# Side-chain substitutions in a minibinder for a CopY family regulator

The target was a CopY family transcriptional regulator from Actinomycetes.

Target sequence: MSAEPVGSAHGYIRSRADYLTRLRRIEGQARGLQRMVEEDQYCIDILTQVSAMTKALQAVALGLLADHIGHCVVNAAAAGDSAEAQAKLTEANEAIARLVRS

Starting minibinder sequence: SGNEEVARQHKENLRTKIEVSKDNDPEVAERLRALLARLNAGPATQAELIEIQMDIMRLMEIYFIREAERARREGRGR

Computed backbone of the complex, before any changes:
């Protein structure tokens, strides 16, 4: 077995540090957009970078939502509260639908 | 009947996400198709439905990460 990648050695666990790293990258993209505007770069190129940031934020939102709902749904199902588990799944589906459409 | 309704909702969600992802990320689309095939193969327990929802969310997270990378490349190197 090759060495597991740093930062993902525990499989599918998301951490605060992972989200902060991704958010710092998004912050860097915003600084890049400031330079593009200052340099009067072509507006379509600027809008393409805005789209990239939007998608990166959507990924962070889905990750955070999945972490939260996963804990809540698993705990509710383990306690035998299937109505609460299903209500949380419905809420998650609606949130995902909005993110995908935007 | 509750699980059947949730399964129906998952199938509709999966069909939509497959269409969204298939051109730009065939790997994500294929993994979503596998989840749809599992639901079409027969009834699902509540535990299976929860697992499928979590898988959909993680696959869409991956999709958006890759879409963000693609959009950056298009803005820089087109």
């Amino acid at each position: 077995m090759s060495a597991e990648p740093v930062g993902s050695a525990h499989g599918y666990i998301r951490s605060r540090a992972d989200y902060l790293t991704r958010l710092r990258r998004i912050e860097g993209q915003a600084r890049g957009l400031q330079r593009m505007v200052e340099e009067d770069q072509y507006c379509i190129d600027i809008l393409t970078q805005v789209s990239a940031m939007t998608k990166a934020l959507q990924a962070v939102a889905l990750g955070l939502l999945a972490d939260h709902i996963g804990h809540c749904v698993v705990n509710a199902a383990a306690a035998g509260d299937s109505a609460e588990a299903q209500a949380k799944l419905t809420e998650a589906n609606e949130a995902i639908a909005r993110l995908v459409r935007s | 009947s509750g699980n059947e309704e949730v399964a129906r909702q998952h199938k509709e969600n999966l069909r939509t996400k497959i269409e969204v992802s298939k051109d730009n990320d065939p790997e994500v689309a294929e993994r979503l198709r596998a989840l749809l095939a599992r639901l079409n193969a027969g009834p699902a327990t509540q535990a299976e439905l929860i697992e499928i929802q979590m898988d959909i969310m993680r696959l869409m997270e991956i999709y958006f990460i890759r879409e963000a990378e693609r959009a950056r490349r298009e803005g820089r190197g087109r």

All structures and binding outcomes described here were predicted by computation, and none was measured in an assay.

## 1. Met54→Phe + Met60→Lys

The starting design served as the first baseline. On its third helix, Met54 lay against target Ala66 and Gly70, while Met60 only grazed target Leu62 and Val100. Replacing them with phenylalanine and lysine was predicted to impair binding severely.

No reliable model of the complex emerged. A rigid ring may have fitted poorly against the target helix, or the lysine may have brought a charge too near nonpolar residues, but the two effects could not be separated.

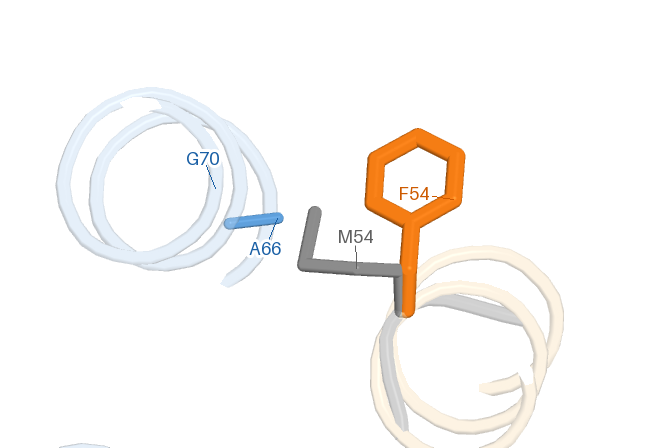
Met54→Phe overlaid on the baseline pose, with the old side chain in gray, the new one in orange, and target Ala66 and Gly70 in blue. In every panel, a dashed line is a polar contact in that particular model; the text counts only contacts that most of the models share.

## 2. Glu61→Asp

Binder Glu61, on helix 3, formed salt bridges with target Arg14 and Arg22 and rested on Ala59. With aspartate in its place, the variant underperformed the baseline in silico.

Its position on the target was uncertain. Aspartate keeps the charge but is one methylene shorter, which suggested that the carboxylate needed the full reach of glutamate.

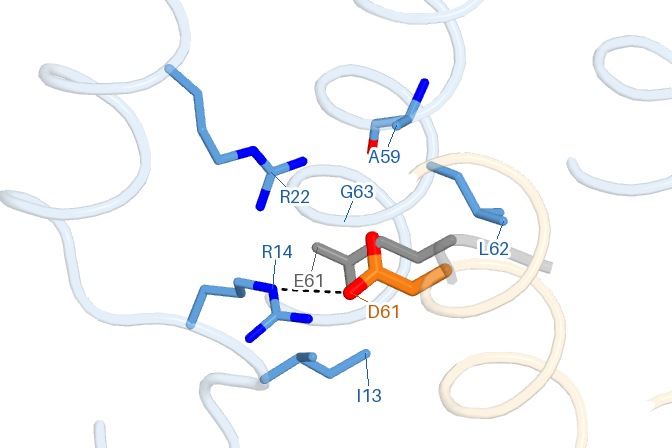
Glu61→Asp, shown with target residues including Arg14, Arg22 and Ala59.

## 3. Ala68→Tyr + Arg72→Asp

Toward the end of binder helix 3, Ala68 sat against target Lys55 and Ala56. Binder Arg72 touched target Gln29 and Ala52, made a backbone hydrogen bond to Gln49, and lay near the like charge of Arg25. Together, the substitutions were predicted to impair binding.

The new contacts could not be assigned with confidence. An acid near target Arg25 looks favorable on charge alone, but any benefit may have been outweighed by tyrosine crowding the alanine site or by loss of the arginine's packing.

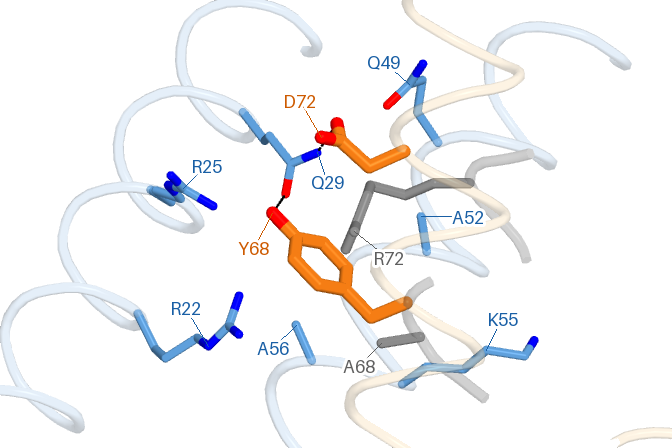
Ala68→Tyr + Arg72→Asp among target residues including Arg25, Gln29, Lys55 and Ala56.

## 4. Gln46→His

At the other end of helix 3, binder Gln46 leaned on target Ser82 and hydrogen-bonded to its backbone. The histidine variant underperformed in silico.

It yielded no dependable bound structure. Histidine can also form hydrogen bonds, but its stiff ring may have adapted less well to this surface than glutamine did.

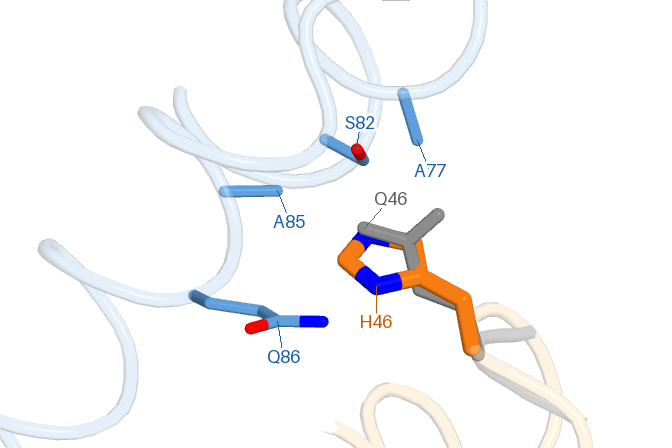
Gln46→His superimposed on the baseline pose, beside target Ala77, Ser82, Ala85 and Gln86.

## 5. Arg58→Met + Glu67→Arg

Binder Arg58, midway along helix 3, formed a salt bridge with target Asp67 but also lay close to target Arg14. Binder Glu67 rested against target Lys55. The double substitution brought a large loss in predicted binding.

The binder could not be placed reliably. Methionine would relieve one repulsion at the cost of a salt bridge, while the new arginine would set a positive charge beside target Lys55. Either change, or both, could have been responsible.

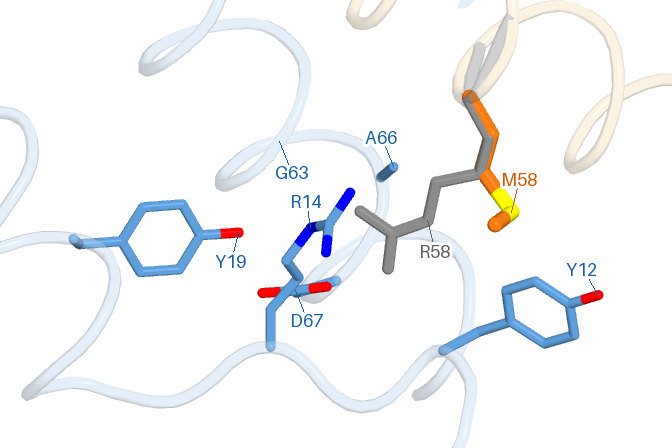
Arg58→Met overlaid on the baseline pose, with target Arg14, Asp67 and their neighbors.

## 6. Glu67→Trp + Arg76→Thr

Here binder Glu67, the neighbor of target Lys55, became tryptophan. Binder Arg76, a loop residue in marginal contact with target Gln49, became threonine. This variant underperformed by a wide margin in silico.

Again there was no trustworthy complex to inspect. A bulky indole may have suited the surroundings of the lysine less well than an acid, although a contribution from the loop could not be excluded.

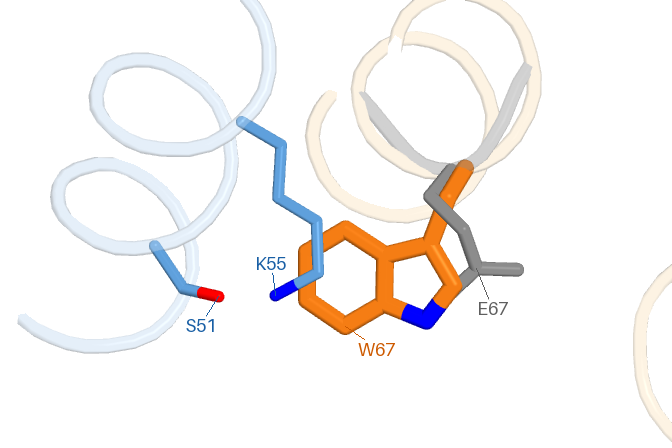
Glu67→Trp laid onto the baseline pose, next to target Ser51 and Lys55.

## 7. Ala71→Ser

Binder Ala71, late in helix 3, touched target Ala52. Serine left predicted binding essentially unchanged, and the starting design remained the baseline.

The serine kept that contact and added a hydrogen bond to target Lys55. Such a bond often merely replaces bonds to water, which may explain why it brought no clear gain.

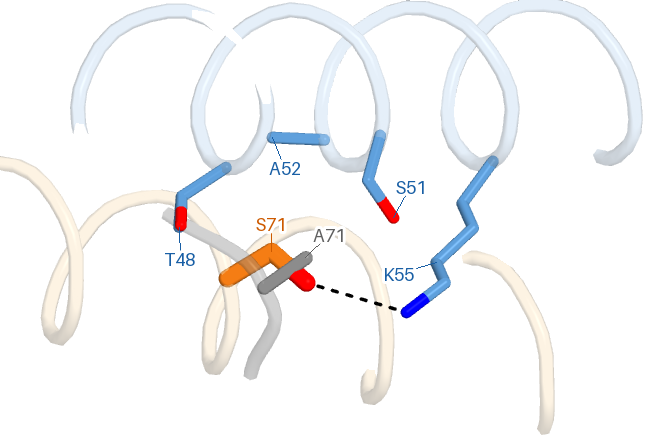
Ala71→Ser with target Thr48, Ser51, Ala52 and Lys55.

## 8. Ala71→Leu

The same binder alanine, opposite target Ala52, was next replaced with leucine. The variant strongly outperformed the starting design in silico and became the baseline.

Leucine spread across target Thr48, Ser51 and Ala52 and made a backbone hydrogen bond to Gln49. These small residues apparently left room that a methyl group could not fill, allowing a larger aliphatic side chain to bury more surface.

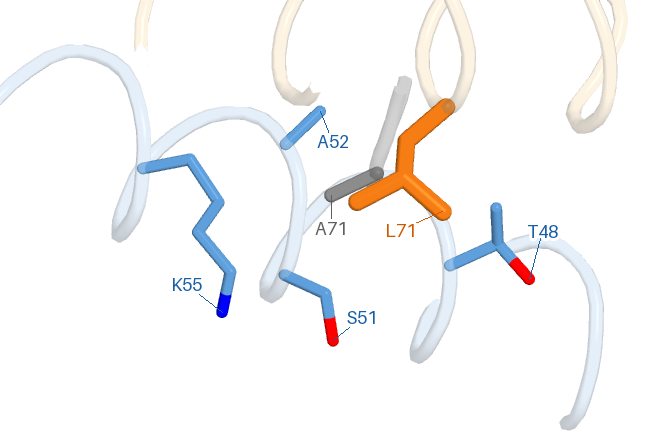
Ala71→Leu facing target Thr48, Ser51, Ala52 and Lys55.

## 9. Gln46→Leu + Arg78→Tyr

In the new baseline, binder Gln46 touched and hydrogen-bonded to target Gln86, while the binder's terminal Arg78 had no consistent partner. The two substitutions were predicted to improve binding, and both were carried forward with Leu71.

Binder Leu46 settled against target Ser82 and Ala85, whereas Tyr78 found no lasting contact in this model. On binder helix 1, Val6 gained contact with target Gln86, and Gln9 gained packing and a hydrogen bond with target Thr90. Binder Arg58 also no longer lay close to target Arg14. Leucine may have matched the small residues opposite it better than glutamine or histidine, but it was never tested alone, so the gain belonged to the pair.

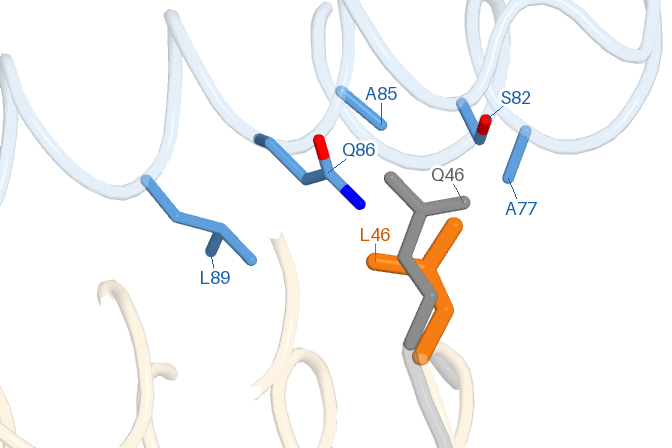
Gln46→Leu with the previous binder laid onto the new pose, near target residues including Ser82, Ala85 and Gln86.

## 10. Glu67→Asp

Binder Glu67, still lying against target Lys55, was shortened to aspartate. The substitution was predicted to impair binding.

Aspartate formed a salt bridge with the lysine in place of the earlier packing. Binder Arg58 gained a hydrogen bond to the backbone of target Tyr12 but again approached the like charge of Arg14. The longer side chain's packing may have been worth more than the new ion pair.

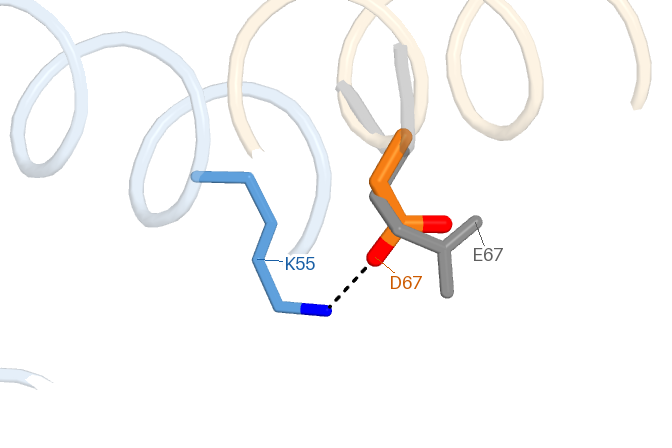
Glu67→Asp alongside target Lys55.

## 11. Gln9→His + Glu61→Asp

On helix 1, binder Gln9 hydrogen-bonded to target Thr90 and touched both it and Asn93. Binder Glu61 paired with target Arg22 and contacted Ala59. Changing both produced a variant that greatly underperformed the baseline in silico.

No convincing binding mode was found. Glu61→Asp had already been unfavorable alone, and the larger loss here hinted at an added cost from histidine, although the baselines differed.

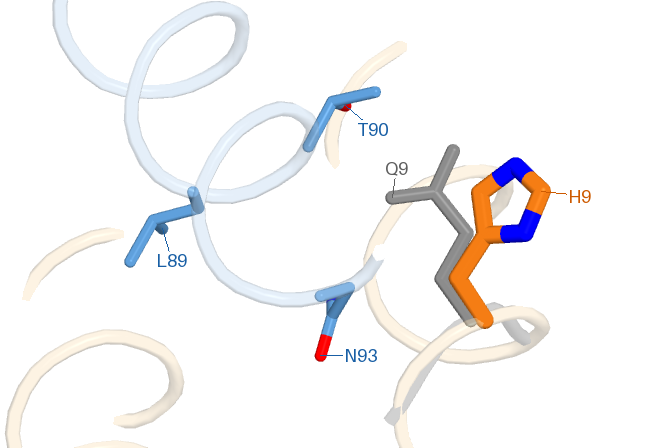
Gln9→His superimposed on the baseline pose, with target Leu89, Thr90 and Asn93.

## 12. Asn13→Asp

Binder Asn13, one turn farther along helix 1, hydrogen-bonded to both the backbone and the side chain of target Asn93. Aspartate was predicted to impair binding.

It retained only a glancing contact with Asn93. Binder Gln9 lost its packing on target Thr90 and Asn93, and binder Lys17 parted from target Val100, although binder Arg72 regained target Gln29. Aspartate resembles asparagine in shape, but its carboxylate cannot donate a hydrogen bond, and that loss probably loosened helix 1.

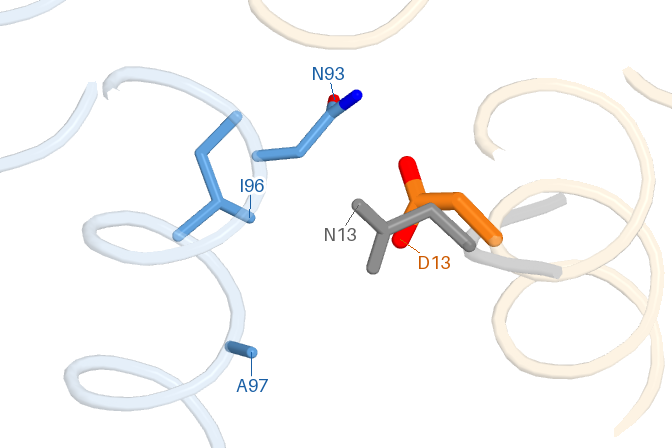
Asn13→Asp opposite target Asn93, Ile96 and Ala97.

## 13. Leu49→Tyr

Binder Leu49, on helix 3, only brushed target Leu89. With tyrosine there, the design underperformed in silico.

The ring made scant contact with target Asn93. Binder Asn3 lost its hydrogen bond to target Gln86, and binder Val6 lost contact with target Gln86 and Leu89. Extra bulk on helix 3 may therefore have displaced the beginning of helix 1.

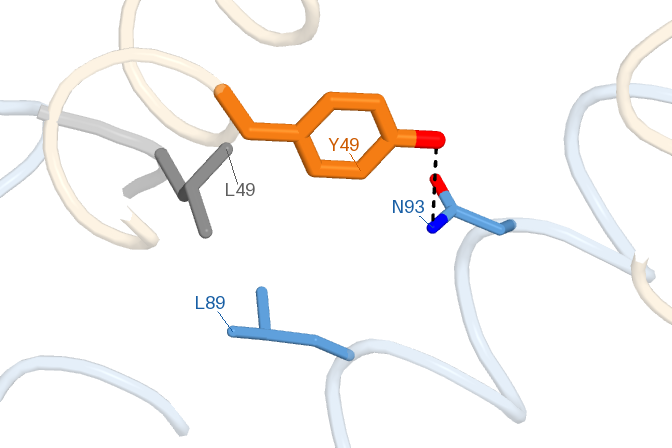
Leu49→Tyr near target Leu89 and Asn93.

## 14. Leu71→Tyr

Binder Leu71 covered target Thr48, Ser51 and Ala52 and made a backbone hydrogen bond to Gln49. Enlarging it to tyrosine was predicted to impair binding.

Tyrosine covered the same patch and also reached target Lys55, but the hydrogen bond disappeared. Taken with the alanine and serine results, this suggested an optimum size, large enough to cover the patch without disturbing the approach of the backbone.

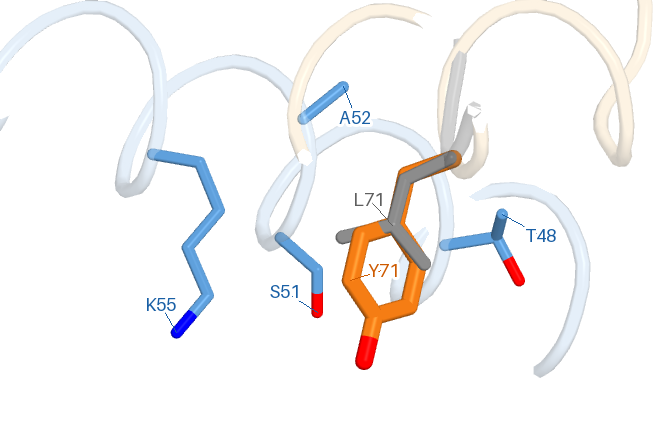
Leu71→Tyr against target Thr48, Ser51, Ala52 and Lys55.

## 15. Gln53→Leu

On helix 3, binder Gln53 lay against target Leu89 and Ala92. The leucine variant underperformed the baseline in silico.

Leucine kept only the Leu89 contact. Binder Met54 and Arg72 picked up target Ile69 and Gln29, respectively, but binder Val6 lost target Gln86 and binder Gln9 lost target Thr90. Although its neighbors were nonpolar, the branched side chain may have fitted less well than glutamine and shifted helix 1.

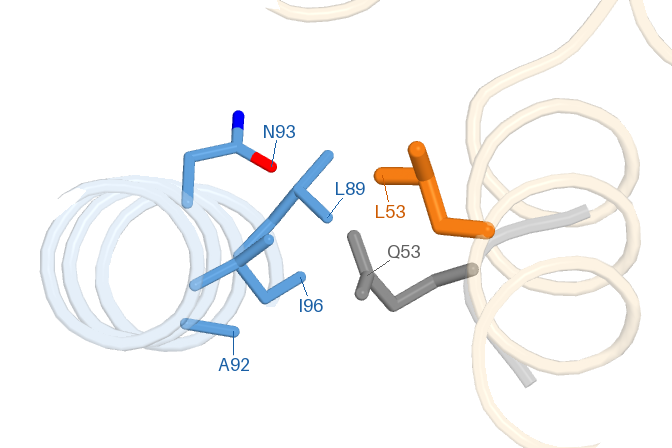
Gln53→Leu with target Leu89, Ala92, Asn93 and Ile96.

## 16. Lys17→Ala

Binder Lys17, on helix 1, rested on target Ile96 and Val100. Trimming it to alanine was predicted to improve binding, and the substitution was kept.

Alanine itself scarcely reached Val100. However, binder Asn13 now met target Ile96 and Ala97, and binder Thr16 met target Val100, while binder Gln53 lost target Ala92. Removing a long, charged side chain from this nonpolar patch probably let the neighboring residues sit closer.

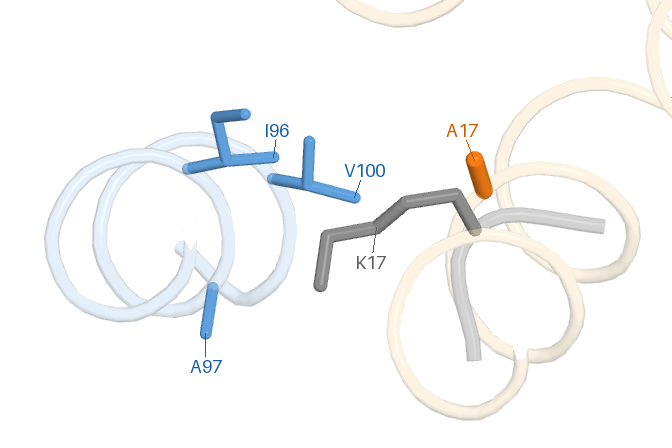
Lys17→Ala beside target Ile96, Ala97 and Val100.

## The final design and what the predictions favor

The best design carried Lys17→Ala + Gln46→Leu + Ala71→Leu + Arg78→Tyr. It far outperformed the starting design in silico, and its interface was modelled with confidence.

Final sequence: SGNEEVARQHKENLRTAIEVSKDNDPEVAERLRALLARLNAGPATLAELIEIQMDIMRLMEIYFIREAERLRREGRGY

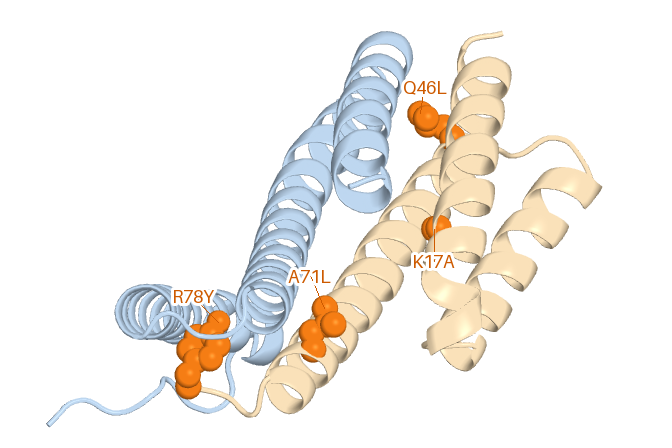
The whole final complex, with the target in pale blue, the binder in pale orange and the side chains that differ from the start as orange spheres.

In the final model, binder helix 3 carried most of the interface. Its Ile50, Met54, Met57 and Phe64 covered a largely nonpolar target surface that included Leu62, Leu65, Ala66, Val73, Leu89 and Ile96. The predictions favored leucine at binder position 71 over both smaller and aromatic side chains. They also favored binder Leu46 together with Tyr78, which reached target Met36 in this model. Glutamate was preferred to aspartate at binder positions 61 and 67, facing target Arg22 and Lys55, and glutamine to leucine at position 53.

Binder helix 1 supplied a more polar edge, with Gln9, His10 and Asn13 hydrogen-bonded to target Asn93. Here the predictions favored a neutral amide at position 13 and a small, uncharged residue at 17. They argued against shortening the interface acids, introducing an acid at 13, or placing rings at 46, 49 or 71. Overall, they favored aliphatic side chains of fitting size that left both helices seated on the target.